# Nanobody variants against Gp14

Target, Gp14: MTDSDFSELAARVDAVGQTMLRLIGHLEEQGCVDGVRFSQALRRFGAARRQLPDPIQARGGEVVLQMVQMLDEARSRR

Starting nanobody, numbered sequentially along the chain: EVQLVESGGGLVQPGGSLTLSCAASGFNVILNSMAWYRQAPGKKRELVAAILMFPITRYMDSVKGRFTISRDNAKNSVYLQMNSLRAEDTAVYYCARLNDAFSDGGSWGQGTLVTVSS

Structure prediction before any mutation:
Amino acid sequence: MTDSDFSELAARVDAVGQTMLRLIGHLEEQGCVDGVRFSQALRRFGAARRQLPDPIQARGGEVVLQMVQMLDEARSRR
Amino acid sequence: EVQLVESGGGLVQPGGSLTLSCAASGFNVILNSMAWYRQAPGKKRELVAAILMFPITRYMDSVKGRFTISRDNAKNSVYLQMNSLRAEDTAVYYCARLNDAFSDGGSWGQGTLVTVSS
Repeated sequence: MTDSDFSELAARVDAVGQTMLRLIGHLEEQGCVDGVRFSQALRRFGAARRQLPDPIQARGGEVVLQMVQMLDEARSRR
Repeated sequence: EVQLVESGGGLVQPGGSLTLSCAASGFNVILNSMAWYRQAPGKKRELVAAILMFPITRYMDSVKGRFTISRDNAKNSVYLQMNSLRAEDTAVYYCARLNDAFSDGGSWGQGTLVTVSS
């Protein structure tokens, strides 16, 4: 993967991730999603993903847990 | 009100180090892609480093290996660790949200001056 290809992918991943955080935040503020329970469910999913033997798949679990941390911190500051 | 306050600049010799700080208020730095820009006299403002989600960090080629962008969520702050400084790094350094850097509603702070000189 060239540096240009990596830069493009990183930008797209960032944009999608930022969009998802804003969507989840709006749903929580409208009462459509129980944010604490949703974070707990994602934490379990991420933890289970981290136990996979394929190291690339397992690193996806860290990404999920990072997103949970972002959601929790956003909620605590509301 | 969104505010970004840059600090930590100064005069250093070539090969020296500085840590720049950007204190943010009015938004959460963890929920935003953040960046450091710099502008030398007579030149266009250029992206130096960015910290994206998860976090993904990106650097301009000339600073890779010398500069490190980071953030501290508890202090709602972004940092730029600058090592092995060179004369070409002399500029005013600005912190910004990536989405705001070139928007009509975006504004730049005063920045913090870094001078690398013998």

All structures and binding changes here are computed, not measured in the lab.

## Variant 1

Should phenylalanine 54 to glutamine, in the binder's CDR2 loop, go into the affinity-maturation round?

Result: No; it is predicted to undermine binding severely. Phe54 rests against the target's Val13, Val63 and Met67, whereas the glutamine variant finds no reliable binding position. A polar amide is probably a poor substitute for an aromatic ring on this hydrophobic patch.

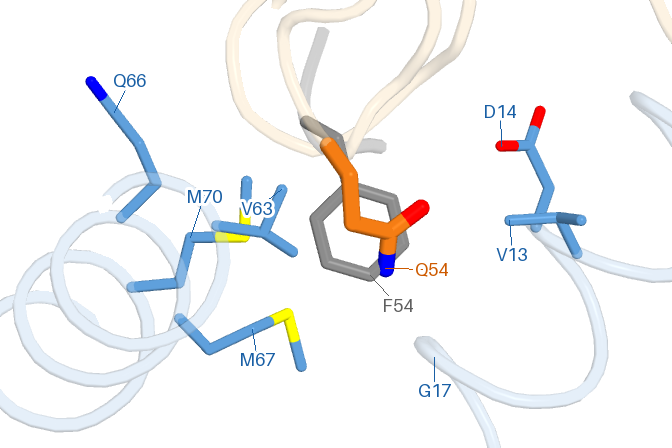
Phenylalanine 54 (gray) to glutamine (orange), with target residues including Val13, Val63 and Met67 in blue. Each close-up shows one of several predicted models, with close polar atoms joined by dashes; the text counts only contacts that most of the models share.

## Variant 2

Does serine 33 to asparagine, in CDR1, raise binding?

Result: It doesn't; predicted binding falls sharply. Ser33 hydrogen-bonds to the target's Asp14, and with asparagine the complex cannot be modelled with confidence. The spacing may suit only a short side chain.

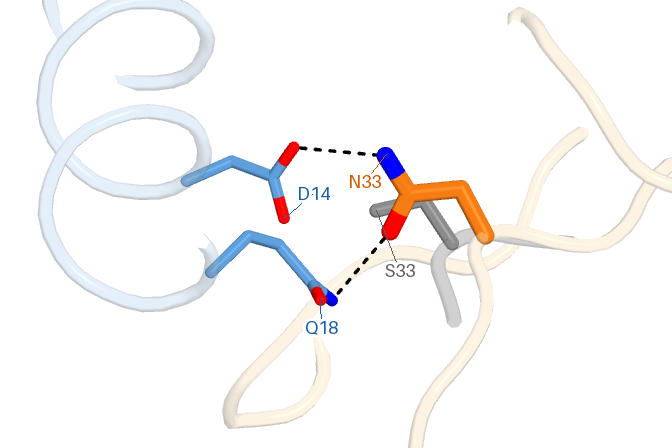
Serine 33 to asparagine, beside target Asp14 and Gln18.

## Variant 3

Should serine 33 to aspartate be avoided?

Result: Yes, predicted binding drops steeply, and no convincing complex emerges. The hydroxyl that bonds to target Asp14 becomes a carboxylate, which probably adds charge repulsion to the extra bulk it shares with asparagine.

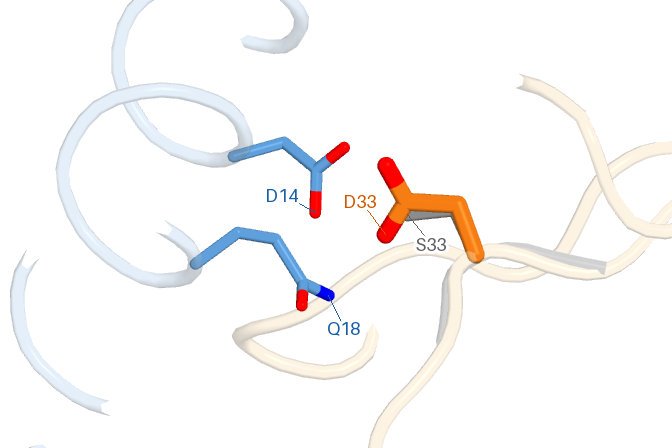
Serine 33 to aspartate, overlaid on the parent's pose, with target Asp14 and Gln18.

## Variant 4

Does arginine 58 to leucine, in CDR2, make this a weaker binder?

Result: Not weaker; far stronger, in fact, by prediction, and this becomes the parent sequence. Arg58 forms a salt bridge with target Asp3, hydrogen-bonds to Ser7 and lies against Phe6 and Ser7. Leucine keeps only the packing, which suggests that a compact hydrophobic group beside Phe6 is worth more than those polar links.

Elsewhere, binder Asn28, Leu31 and Phe54 gain contact with target Arg77, Leu21 and Met70, respectively. Binder Ile30 draws away from target Met70, and binder Met53 from target Leu21.

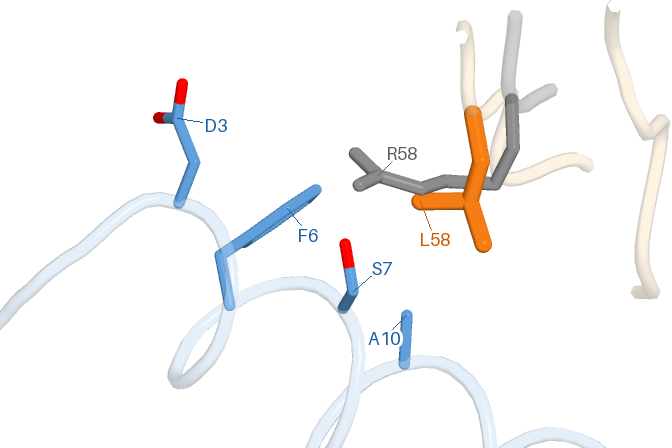
Arginine 58 to leucine, with target Asp3, Phe6, Ser7 and Ala10.

## Variant 5

Should threonine 57 to lysine, in CDR2, be included in affinity maturation?

Result: Optional; computed binding seems unaffected, and the parent sequence stays. Neither residue touches the target consistently, which likely explains the tolerance. Binder Leu31 loses contact with target Leu21 at no evident cost.

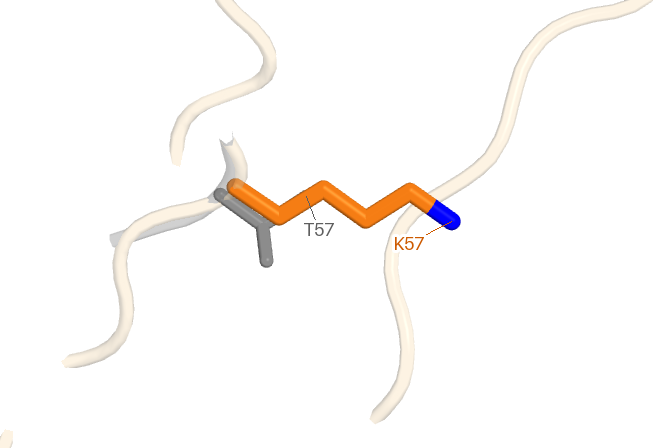
Threonine 57 to lysine, with no target residue near enough to show.

## Variant 6

Does proline 55 to aspartate, in CDR2, increase binding?

Result: It does in the prediction, and the mutation joins the parent sequence. Pro55 has no lasting target contact and Asp55 only grazes target Gln66, while binder Ile56 loses its packing against target Ala10. These contacts do not explain the gain.

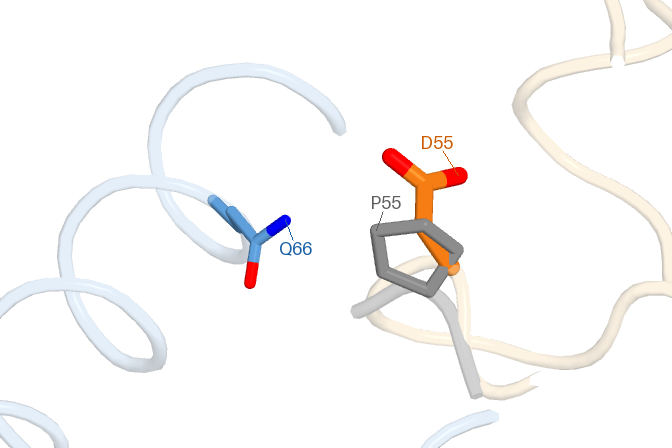
Proline 55 to aspartate, near target Gln66.

## Variant 7

Is methionine 53 to leucine, in CDR2, a mutation to avoid?

Result: Yes, modelled binding drops. Met53 lies against the target's Asp14, Gly17, Gln18 and Met70, and its backbone hydrogen-bonds to Asp14. Leucine keeps that bond and reaches target Leu21, but no longer packs against Asp14. Its branched shape may fit less well than flexible methionine.

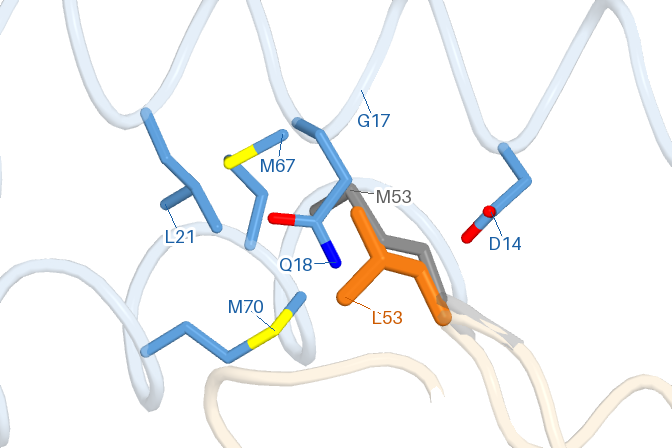
Methionine 53 to leucine, among target Asp14, Gly17, Gln18, Leu21 and Met70.

## Variant 8

Would isoleucine 30 to glycine, in CDR1, make the binder weaker?

Result: Not weaker, just about equivalent as modelled, so the parent sequence stands. Ile30 only brushes target Gln69, Met70 and Glu73, and glycine retains a faint touch on Met70. This side chain apparently contributes little.

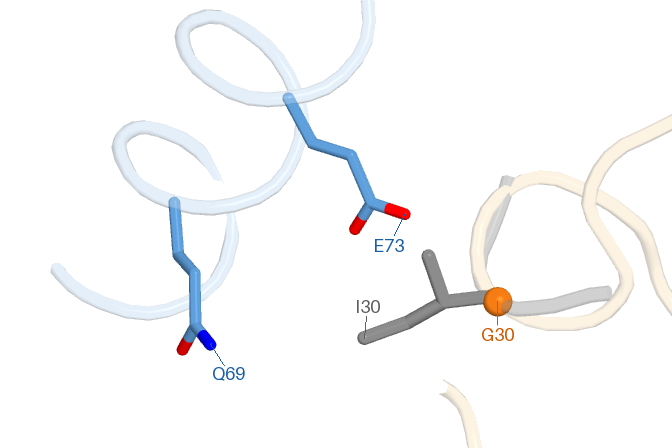
Isoleucine 30 to glycine, near target Gln69 and Glu73.

## Variant 9

Does leucine 31 to tyrosine, in CDR1, belong in the affinity-maturation round?

Result: No; it is expected to weaken binding greatly. Leu31 meets target Leu21, Met70, Glu73 and Ala74, whereas tyrosine keeps only Met70 and Ala74. Binder Ser33 also loses a hydrogen bond to target Gln18. The hydroxyl-tipped ring is probably too large to settle where leucine does.

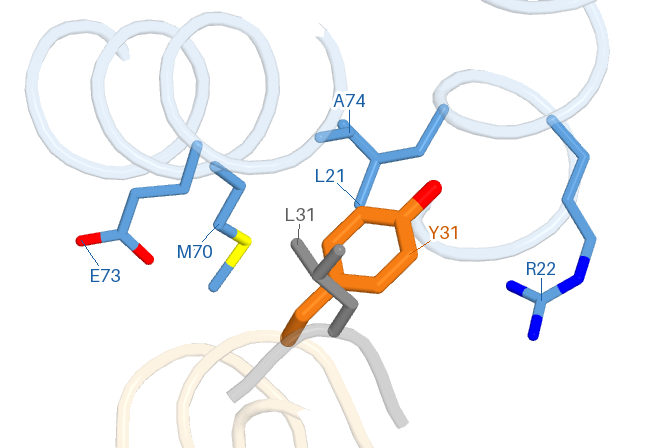
Leucine 31 to tyrosine, with target Leu21, Met70, Glu73 and Ala74.

## Variant 10

Does isoleucine 30 to leucine raise binding?

Result: It doesn't; predicted binding is flat, and Ile30 stays. Leucine sits more firmly against target Gln69, Met70 and Glu73, which isoleucine only skims. Together with the glycine variant, this suggests that packing here matters little.

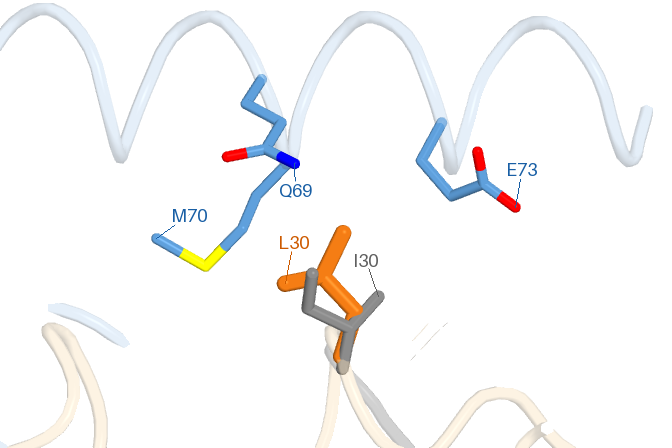
Isoleucine 30 to leucine, beside target Gln69, Met70 and Glu73.

## Variant 11

Should methionine 53 to glutamine be avoided?

Result: Yes, computed binding drops sharply. Methionine's fit against target Asp14, Gly17, Gln18 and Met70 gives way to an uncertain placement of the binder. Glutamine is similar in length but polar, so hydrophobic character appears important here.

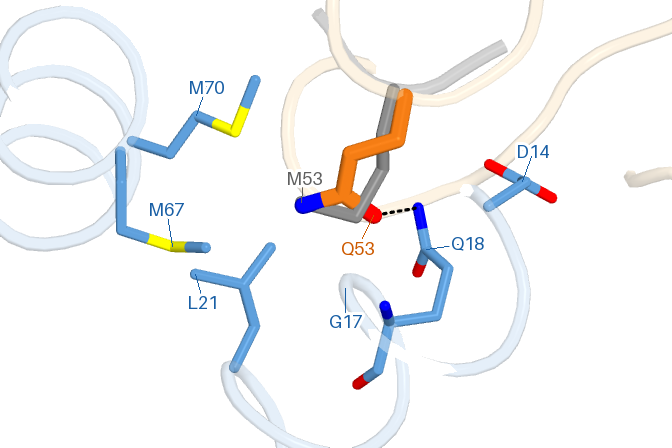
Methionine 53 to glutamine, among target Asp14, Gly17, Gln18 and Met70.

## Variant 12

Is the binder weaker with asparagine 28 to glycine, in CDR1?

Result: Not weaker; it is predicted to be stronger, and Gly28 enters the parent sequence. Asn28 packs against and hydrogen-bonds to target Arg77, which glycine hardly reaches. Meanwhile, binder Met53 regains target Leu21 and framework Asn73 gains a hydrogen bond to target Glu73, although binder Ser33 loses its bond to target Gln18. Glycine's flexibility may let the rest of the interface settle better.

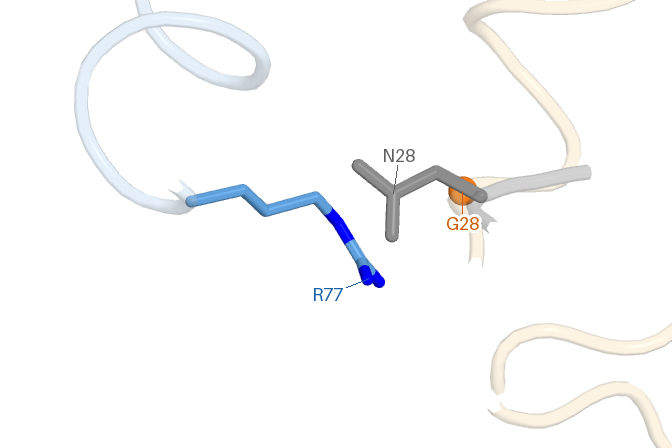
Asparagine 28 to glycine, beside target Arg77.

## Variant 13

With Gly28 in place, should methionine 53 to leucine go into the affinity-maturation round?

Result: No; it again lowers predicted binding. Met53 now touches target Asp14, Gly17, Gln18, Leu21, Met67 and Met70. Leucine preserves the backbone hydrogen bond but gives up packing against Asp14 and Met67, perhaps because it lacks methionine's reach.

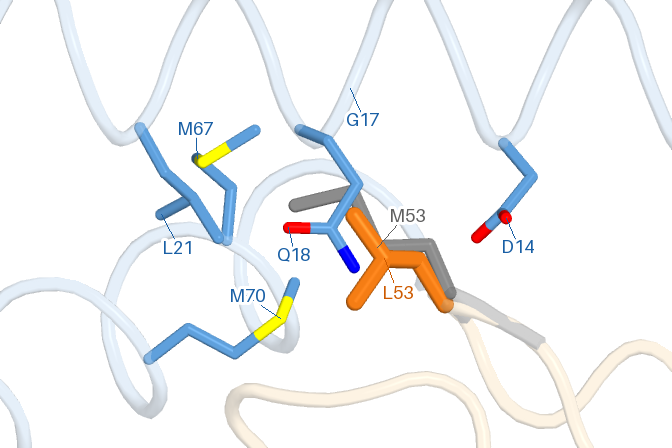
Methionine 53 to leucine, with target Asp14, Leu21, Met67 and Met70.

## Variant 14

Does methionine 53 to arginine strengthen binding?

Result: It doesn't; modelled binding is far lower. Arginine keeps the backbone bond to target Asp14 and adds a salt bridge to it, but loses Gly17, Leu21 and Met67. Binder Phe54 picks up target Gly17, while binder Leu58 loses target Ser7. The salt bridge probably cannot repay the cost of placing a charge in hydrophobic surroundings.

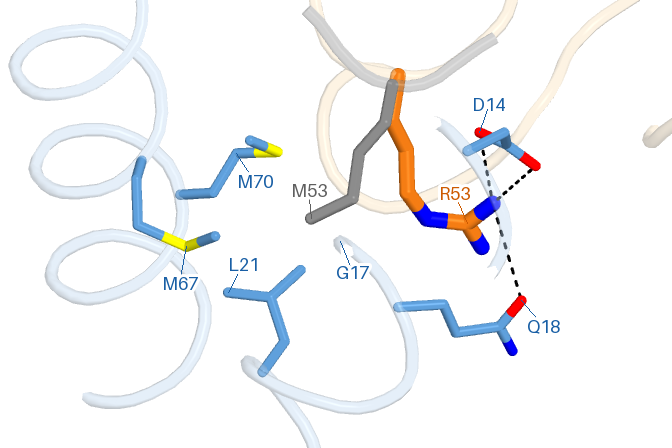
Methionine 53 to arginine, among target Asp14, Gly17, Leu21 and Met67.

## Variant 15

Should leucine 31 to phenylalanine be avoided?

Result: Yes, binding is expected to drop. Phenylalanine keeps leucine's contacts with target Glu73 and Ala74 and adds Leu21 and Arg77, but loses Met70. Binder Ser33 regains its bond to target Gln18, while binder Ile30, Asp55 and Asn73 lose links to target Gln69, Gln66 and Glu73, respectively. As with tyrosine, the ring seems to disturb the surrounding fit.

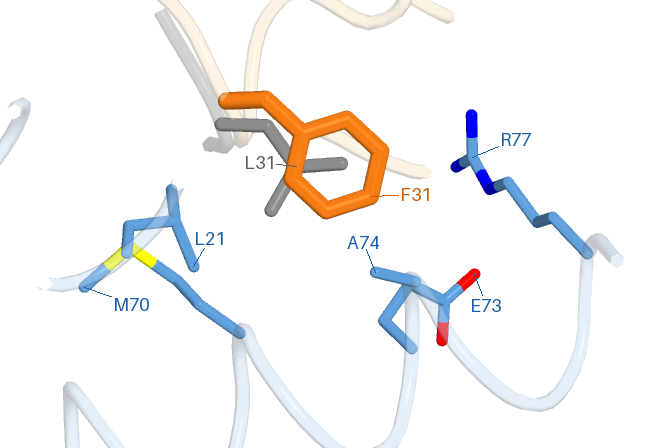
Leucine 31 to phenylalanine, with target Leu21, Met70, Glu73, Ala74 and Arg77.

## Variant 16

Does isoleucine 56 to tryptophan, in CDR2, give a weaker binder?

Result: Yes, a weaker one by prediction. Ile56 rests on target Val13, and tryptophan covers Ala10 as well. However, binder Met53 loses target Leu21, binder Phe54 loses Val13, and binder Asp55 loses its hydrogen bond to target Gln66. The bulky ring may win its contact by displacing its neighbours.

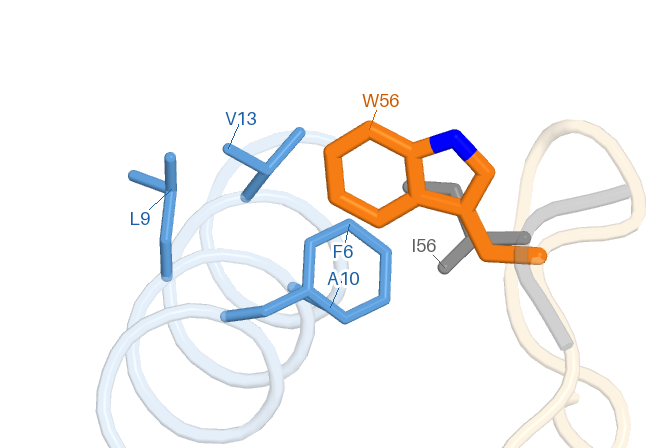
Isoleucine 56 to tryptophan, beside target Phe6, Leu9, Ala10 and Val13.

## Variant 17

Should methionine 53 to glutamate be taken into affinity maturation?

Result: No; it is predicted to damage binding badly, leaving no dependable bound arrangement. Glutamate would put a negative charge where methionine meets target Asp14, Leu21, Met67 and Met70, so both repulsion and charge burial are likely penalties.

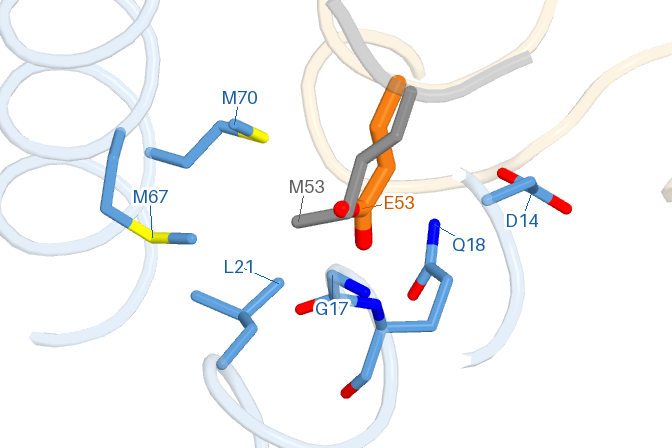
Methionine 53 to glutamate, overlaid on the parent's pose, with target Asp14, Leu21, Met67 and Met70.

## What Gp14 wants from a binder

The best-ranked design is variant 12: EVQLVESGGGLVQPGGSLTLSCAASGFGVILNSMAWYRQAPGKKRELVAAILMFDITLYMDSVKGRFTISRDNAKNSVYLQMNSLRAEDTAVYYCARLNDAFSDGGSWGQGTLVTVSS

It combines arginine 58 to leucine, proline 55 to aspartate and asparagine 28 to glycine. Its interface is modelled with confidence, and its predicted binding is far better than that of the starting sequence.

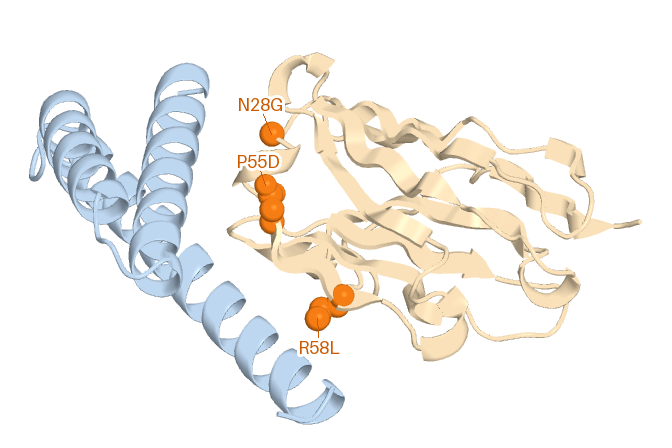
The whole final complex, with the target pale blue, the binder pale orange and side chains that differ from the start as orange spheres.

The predictions favor a hydrophobic CDR2 laid against the target's helices. This means a flexible methionine at binder position 53 reaching target Leu21, Met67 and Met70, phenylalanine at 54 on target Val13, Val63 and Met67, and leucine rather than arginine at 58 beside target Phe6. Target Asp14 takes hydrogen bonds from the binder's small Ser33 and the backbone of Met53, while binder Leu31 covers target Met70, Glu73 and Ala74. At the margins, binder Gly28 and Asp55 are favored for less certain reasons, and positions 30 and 57 tolerate the mutations tried.

The predictions argue against polar or charged side chains at binder position 53, and less strongly against leucine there. They also disfavor glutamine at 54, asparagine or aspartate at 33, and aromatic rings at 31 or 56, even when a ring adds contacts of its own.